The target is a BLUF domain-containing protein from Aureimonas glaciei.

Target sequence: MPIRIVYASQVCPYVGRQEMHAIVSLADESNRRDGITGVVAFDEFQVIQVLEGPRDVVEALYDRILKDDRDEGILTLQKHEIETARFPDWTMIERPIADVLMLINDLI

Starting binder sequence: NHPTKAEMAEMEREVEATIAKVEASGDPDLFLLLSIFRTAMGQVREEYENNPEVTPEIYNTHRYKVMSQFVKLVDALTQ

Predicted structure:
């Protein structure tokens, strides 16, 4: 059963834009192969990310994100089973925080 | 599709109460959420100010959605 995890975080002030992308997307061949999709929002040091996919691979990715010491705090906003992915194309798209917050409202 | 004046006024009162709850809590997680909310409201306002195609109705709809989501998230985290 696929799941969705939505989280917010604040990264350490010394983290640059490229390093922020590495922290929040963890985009690599393994994640694409495992069917992880979603969307991410950045603004300065704030992140909201939506992760969708098979439970075991999404939870494993989220566990890696939670252990990343470049974050000052991570808050899980939503975690539940879903019937279908809403973001079937994975890409790192920098979007305004407002857009993702409004998007989460439509997902619930 | 867009909020009525009464719905907006009620949501604004709920947001004020929710901000007060967050500020009284001392909870770093809730302060993070408040900070994200304030960033999002600023982005909605900036879009309205800089994009003439954003009508007042669209602006109020975006404000309502962001406010509603903030209230719902704080409620879920304080249950």
């Amino acid at each position: 059963m696929p799941i969705r995890i939505v989280y917010a975080s604040q990264v350490c002030p010394y983290v640059g834009r490229q390093e922020m992308h590495a922290i929040v997307s963890l985009a690599d061949e393994s994640n694409r192969r495992d069917g992880i999709t979603g969307v991410v929002a950045f603004d300065e040091f704030q992140v909201i990310q939506v992760l969708e996919g098979p439970r075991d691979v999404v939870e494993a990715l989220y566990d890696r994100i939670l252990k990343d010491d470049r974050d000052e705090g991570i808050l899980t906003l939503q975690k539940h089973e879903i019937e279908t992915a809403r973001f079937p194309d994975w890409t790192m798209i920098e979007r305004p925080i407002a857009d993702v917050l409004m998007l989460i409202n439509d997902l619930i | 599709n867009h909020p009525t004046k009464a719905e907006m006024a009620e949501m604004e009162r709920e947001v004020e109460a929710t901000i007060a709850k967050v500020e009284a809590s001392g909870d770093p997680d809730l302060f993070l959420l408040l900070s994200i909310f304030r960033t999002a409201m600023g982005q909605v306002r900036e879009e309205y100010e800089n994009n003439p195609e954003v009508t007042p109705e669209i602006y109020n709809t975006h404000r309502y959605k962001v406010m509603s989501q903030f209230v719902k998230l704080v409620d879920a985290l304080t249950q």

All structures shown here, and all gains, losses and neutral effects, are computed estimates rather than measurements.

## Candidate 1

Should we worry that F31E, in the binder's second helix, might wreck binding relative to the starting design?

Result: No, it is predicted to enhance binding. Neither phenylalanine nor glutamate makes lasting contact with the target here, although binder K65 gains a salt bridge to target D106. Any benefit is probably indirect. F31E is kept, and this design becomes the reference, the best so far, on which further changes are built and judged.

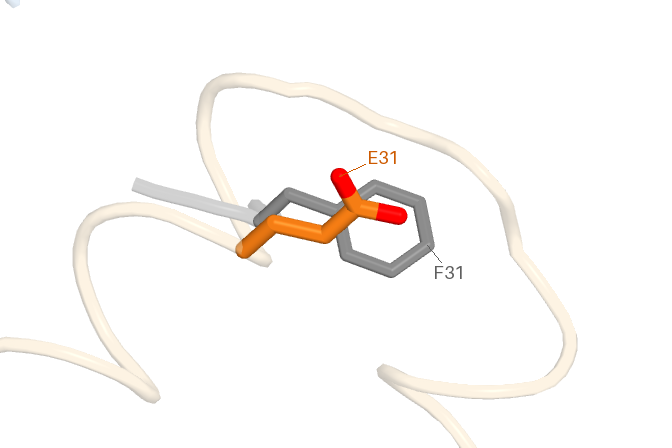
F31E, with the old side chain in gray and the new in orange; target residues, blue in these close-ups, are too distant to appear here. Each close-up shows one of several predicted models, with close polar atoms joined by dashes; only those that persist from model to model count as bonds in the text.

## Candidate 2

Is L32D+K65A harmful or helpful to the complex?

Result: Very harmful, by prediction, and no reliable bound arrangement emerges. In the reference, binder L32 rests against target strand residues A8 and S9, while K65, in the third helix, touches target M102 and pairs with D106. Burying a charged aspartate in place of leucine could be costly, but the effects of the two changes cannot be separated. Both are dropped.

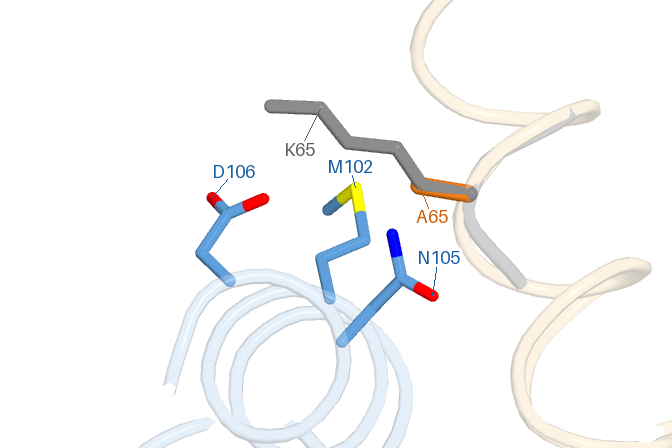
K65A, laid onto the reference's pose, with target M102, N105 and D106.

## Candidate 3

Is binding tighter or looser after L73K?

Result: Much looser in the model. Binder L73, in the third helix, lies against target L77. Lysine instead hydrogen bonds to that residue's backbone and touches target I108. New hydrogen bonds form elsewhere, but binder I36 and A40 lose contacts and the K65 salt bridge disappears. This greasy patch probably suits a nonpolar side chain better than a charged one, so leucine stays.

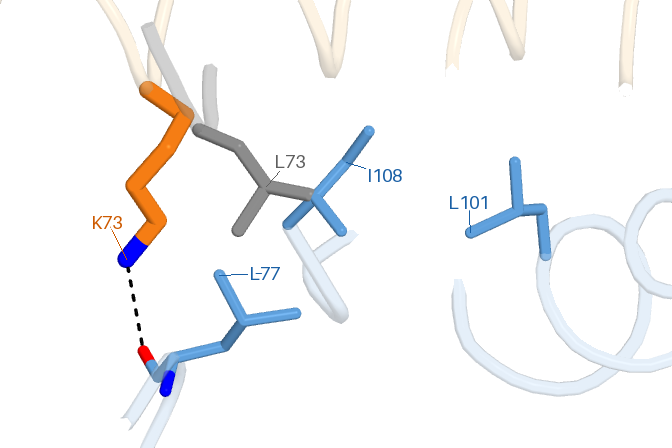
L73K with target L77, L101 and I108.

## Candidate 4

Does Q43L+L77A raise, lower or preserve binding?

Result: It lowers predicted binding. Binder Q43, in the second helix, touches target P96 and I97 and hydrogen bonds to the backbone of I97 and A98. Leucine's side chain cannot make such bonds and only grazes the area. Meanwhile, shortening binder L77 to alanine removes its contact with target L75. Either loss could be responsible, and neither change is kept.

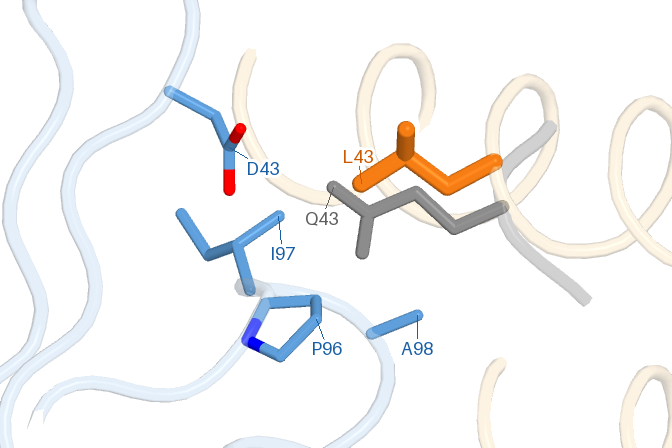
Q43L with target D43, P96, I97 and A98.

## Candidate 5

Is there reason to fear that V66E will damage binding?

Result: Yes, binding is predicted to worsen. Binder V66, in the third helix, meets target M102. Glutamate keeps that contact and also reaches A98, but neither neighbor can balance its charge, which may explain the loss. Binder K65 also loses its salt bridge to target D106. Valine stays.

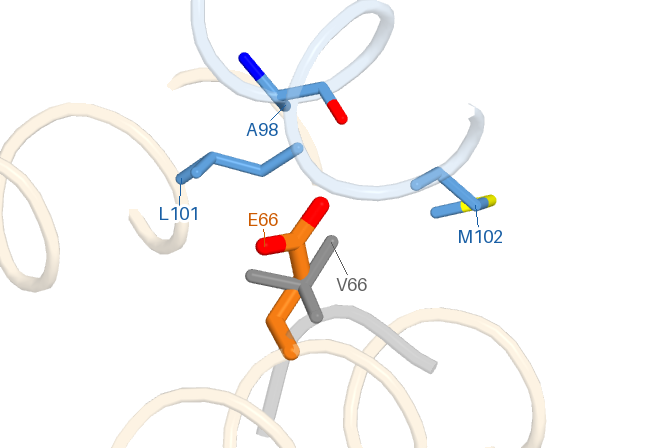
V66E with target A98, L101 and M102.

## Candidate 6

Does L77I help or harm the complex?

Result: It is predicted to harm it. Both leucine and isoleucine touch target L75 from the end of the binder's third helix, yet binder L32 loses contact with target A8, and binder A40 with target I97. Isoleucine branches closer to the backbone and may seat the binder slightly differently. The reference stands.

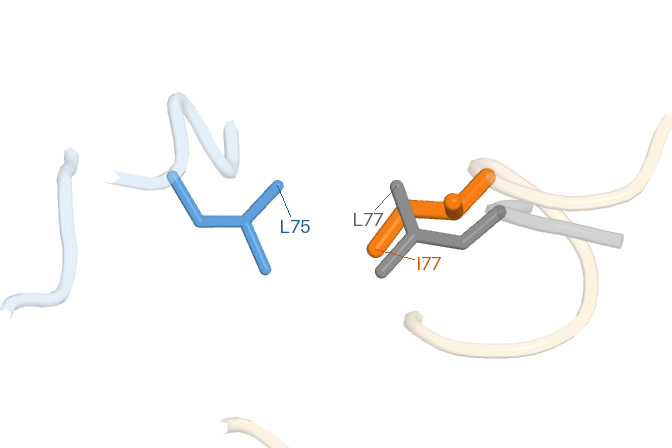
L77I with target L75.

## Candidate 7

Does Q69A make binding tighter or looser?

Result: Tighter, according to the prediction. Binder Q69, in the third helix, lies against target helix residues L101, I104 and N105. Alanine keeps the L101 and N105 contacts, and its backbone hydrogen bonds to N105. Binder S68 and K72 also gain hydrogen bonds to N105, and K72 to the backbone of target I108. The smaller side chain may let the helices settle together. The K65 salt bridge is lost, so it appears dispensable. Q69A joins F31E in the reference.

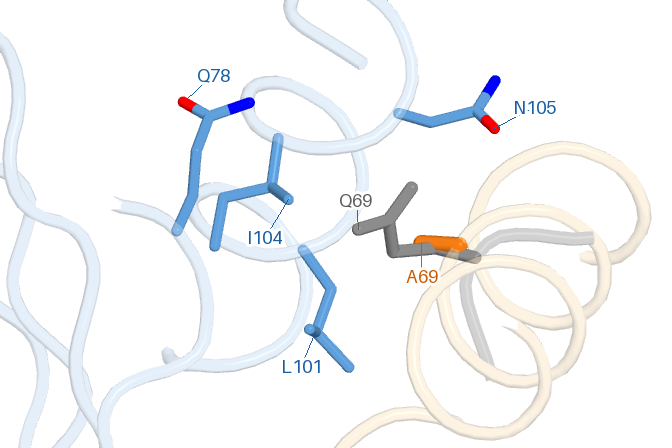
Q69A with target Q78, L101, I104 and N105.

## Candidate 8

Is binding raised, lowered or preserved by H62Q?

Result: Predicted binding is preserved. Histidine and glutamine both lean on target M102 from the binder's third helix, suggesting that the contact does not need a ring. With no clear gain, H62 stays.

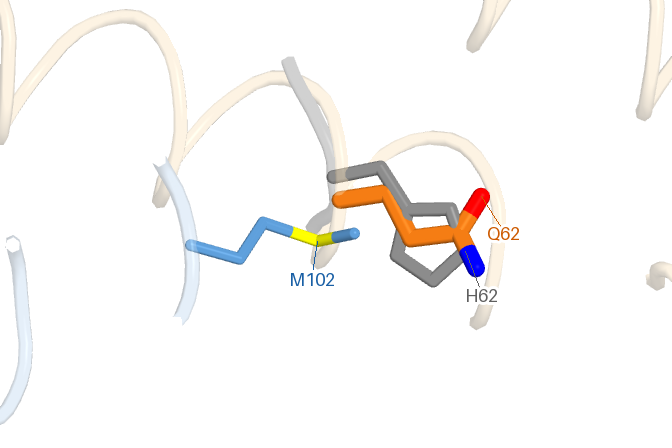
H62Q with target M102.

## Candidate 9

Should we be concerned that L77W might spoil binding?

Result: Yes, weaker binding is expected. At binder position 77, tryptophan touches target L75 just as leucine does, and its large ring finds no new partner. The contacts do not explain the decline, but together with the isoleucine outcome it suggests that shape matters here as well as hydrophobicity. Leucine stays.

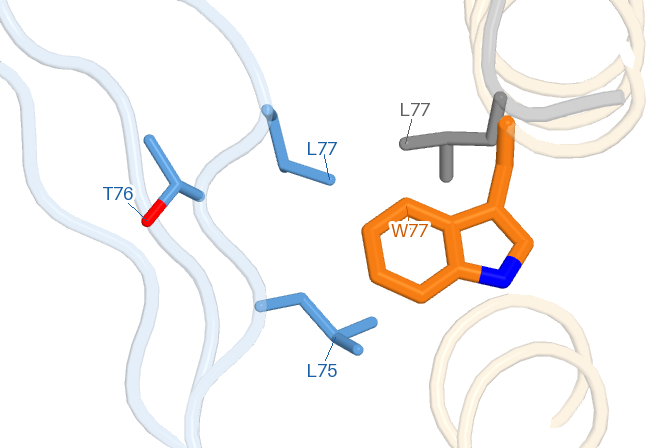
L77W with target L75, T76 and L77.

## Candidate 10

Is T39Y harmful or helpful to the complex?

Result: The prediction is strongly harmful, with no dependable placement of the binder on the target. Binder T39, in the second helix, sits between target D43 on a strand and I97 on a helix. Tyrosine retains a hydroxyl group, but its ring is probably too large for that space. The change is discarded.

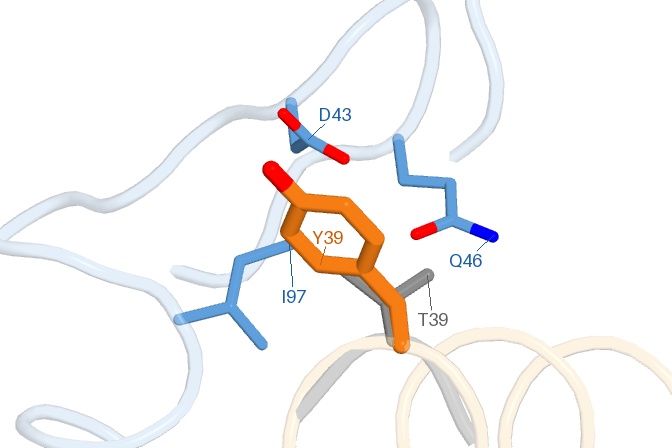
T39Y, laid onto the reference's pose, with target D43, Q46 and I97.

## Candidate 11

Tighter or looser binding after K65I?

Result: Neither, really, in the model. Like lysine, isoleucine at binder position 65 touches target M102, and it also reaches N105. Binder I36 and V66 gain contacts, while K72 loses hydrogen bonds, so the effects may cancel. A positive charge seems unnecessary here, but the reference keeps K65.

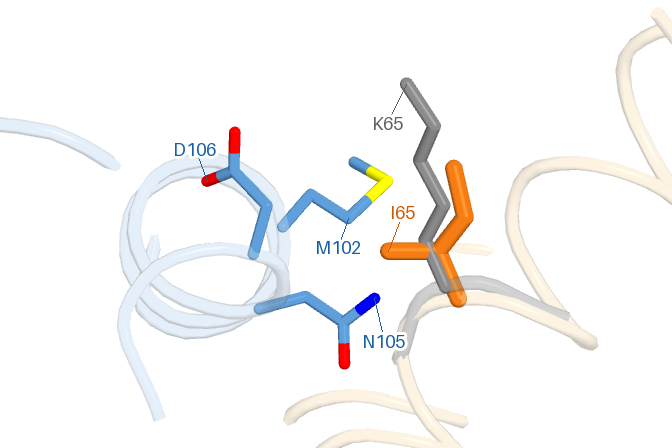
K65I with target M102, N105 and D106.

## Candidate 12

Does D29G+A40G raise, lower or preserve binding?

Result: It raises predicted binding. Both changes lie in the binder's second helix, where D29 meets target L75 and A40 meets target I97, A98 and L101. The glycines only skim these partners, but binder I36 gains contacts with target I48 and I97. Glycine usually destabilizes a helix, yet here it may allow a closer approach or spare L75 a charged neighbor. Neither change can be credited alone. The new reference is F31E+Q69A+D29G+A40G.

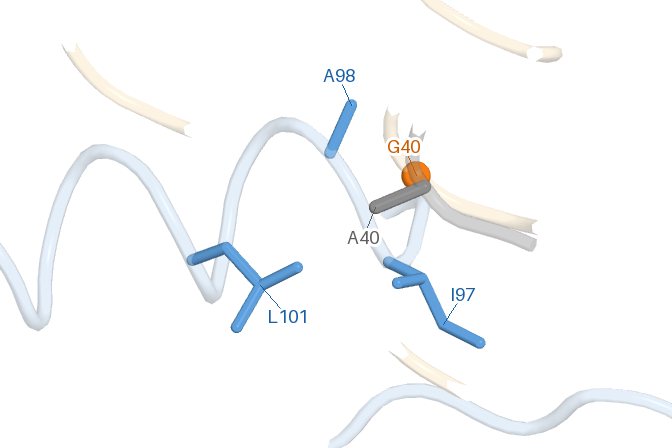
A40G with target I97, A98 and L101.

## Candidate 13

Need we worry that V66I will disrupt binding?

Result: No, it seems to leave predicted binding alone. In the current reference, binder V66 rests on target A98 and L101. Isoleucine keeps both contacts and adds M102. Unlike glutamate, it matches this nonpolar surface, which probably explains why it is tolerated. The extra carbon brings no clear benefit, so V66 stays.

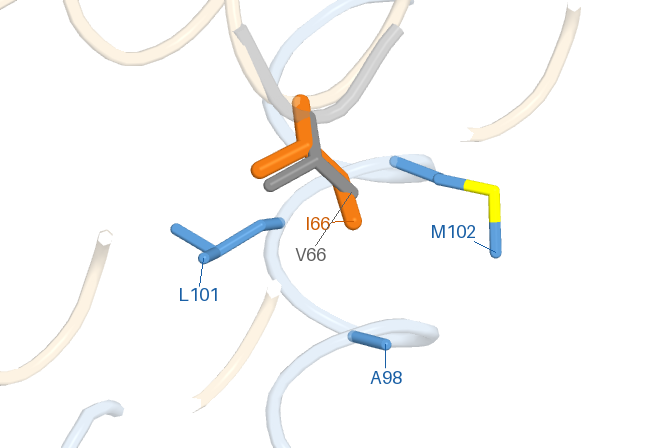
V66I with target A98, L101 and M102.

## Candidate 14

Would Q43E help or harm the complex?

Result: Neither; the estimate is roughly neutral. Glutamate at binder position 43 keeps glutamine's contacts with target P96 and I97 and its hydrogen bonds to the backbone of I97 and A98. Both side chains can accept bonds from the backbone NH groups exposed at the start of a helix, which may be what counts here. Q43 is retained.

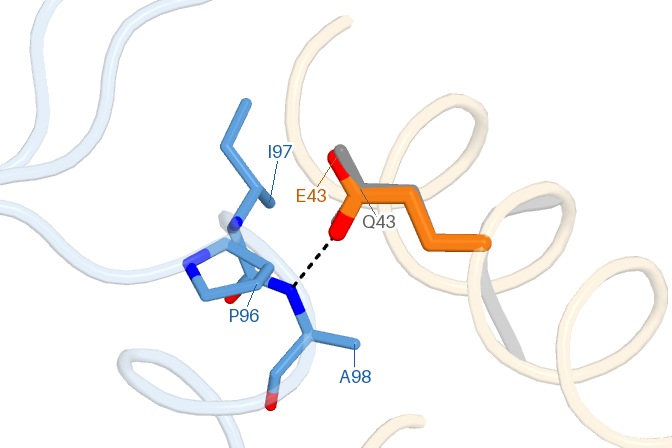
Q43E with target P96, I97 and A98.

## Candidate 15

Does H62R tighten or loosen binding?

Result: Neither, as far as the prediction shows. Arginine at binder position 62 touches target M102, as histidine and glutamine do. The position appears to accept varied polar side chains, charged or not. The reference is unchanged.

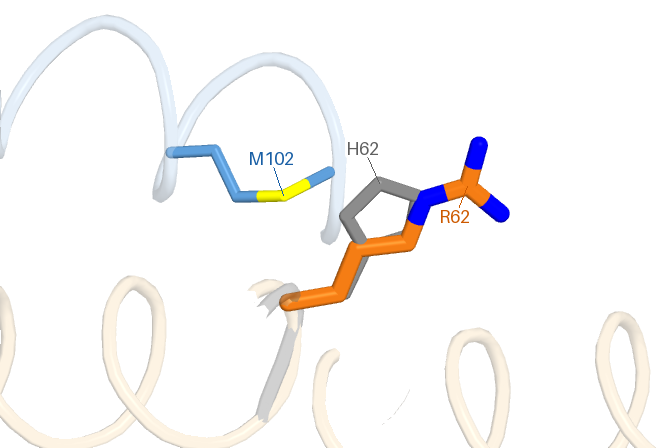
H62R with target M102.

## Candidate 16

Will F37I+K65N raise, lower or preserve binding?

Result: It is expected to preserve it. In the binder's second helix, F37 only brushes target L101, whereas isoleucine makes fuller contact. Asparagine at binder position 65 keeps the contact with target M102, and binder L32 newly reaches target Q10. Both changes look tolerable, although opposing effects could be hidden. Neither is carried forward.

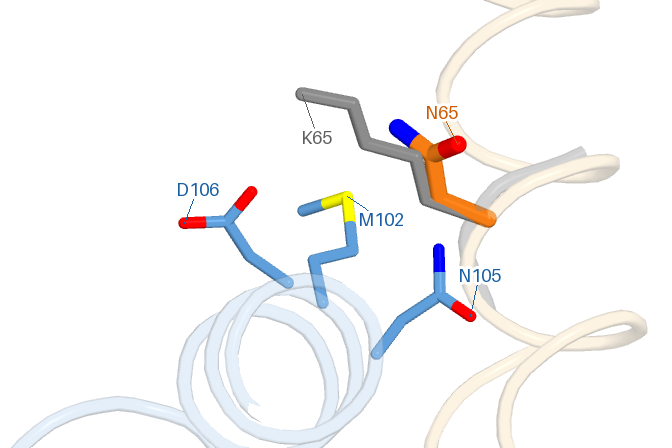
K65N with target M102, N105 and D106.

## Candidate 17

Should we worry that G40R might ruin binding?

Result: Yes, predicted binding is far worse, and the model settles on no trustworthy complex. Binder G40 faces target I97, A98 and L101, making only faint contact. That probably reflects the lack of a side chain rather than spare room, so a long, charged arginine would crowd a nonpolar surface. Glycine stays.

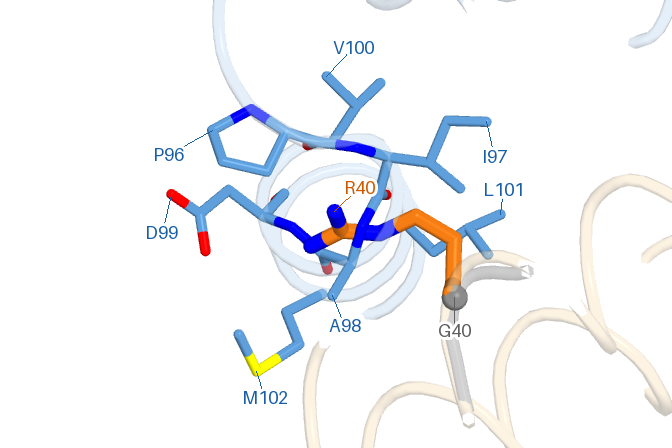
G40R, laid onto the reference's pose, with target residues P96 through M102.

## Candidate 18

Is G29A+L73M harmful or helpful to the complex?

Result: Neither; the computed effect is about neutral. Alanine at binder position 29 restores fuller contact with target L75. Methionine at binder position 73 keeps leucine's contacts with target L77 and I104 and trades I108 for L101, while binder A69 loses its backbone hydrogen bond to target N105. Methionine's nonpolar character may explain why this pair is tolerated when L73K is not. The reference stands.

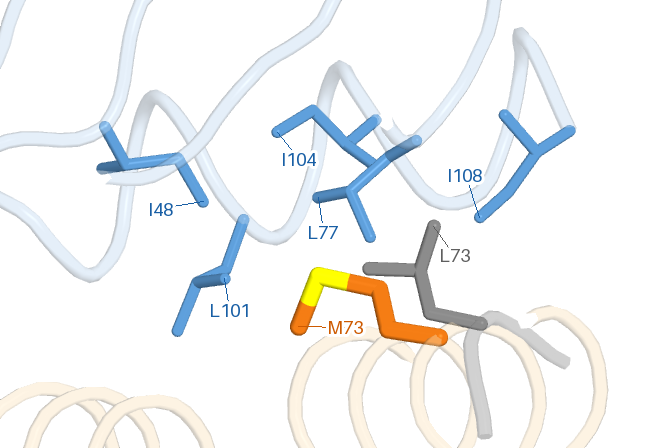
L73M with target I48, L77, L101, I104 and I108.

## What the target wants from a binder

The best design overall is candidate 12, carrying F31E+Q69A+D29G+A40G. It is predicted to bind far better than the starting design, with a confidently modelled interface.

Final binder sequence: NHPTKAEMAEMEREVEATIAKVEASGDPGLELLLSIFRTGMGQVREEYENNPEVTPEIYNTHRYKVMSAFVKLVDALTQ

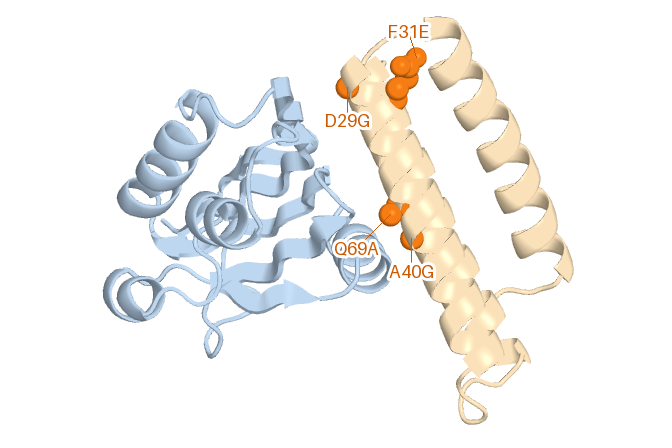
The whole final complex, with the target in pale blue, the binder in pale orange and side chains that differ from the start as orange spheres.

The predictions favor two binder helices that cover the target's strands and its last helix with well-fitted nonpolar side chains. Binder L32 covers target A8, S9 and Q46, and binder I36 spans target Q46, I48, I97 and L101. Binder positions 66 and 73 suit nonpolar residues: valine or isoleucine against target A98 and L101, and leucine or perhaps methionine against target L77 and I104. At binder position 77, leucine is favored over isoleucine or tryptophan against target L75.

Small residues are favored where the chains come close: alanine at binder position 69, threonine at 39 and glycine at 40, although that glycine's benefit is seen only together with D29G.

Polar groups anchor the modelled fit. Binder S35 and T39 hydrogen bond to target Q46 and D43, respectively, and binder S68 and K72 to target N105. Binder position 43 suits glutamine or glutamate, which can bond to the backbone of target I97 and A98. Binder positions 62 and 65, beside target M102, are permissive, and position 31, away from the target, favors glutamate over phenylalanine.

The predictions argue against bulky side chains at binder positions 39 and 40, glutamate at 66 and lysine at 73. Aspartate at 32 and leucine at 43 are also suspect, though each appears only alongside another change.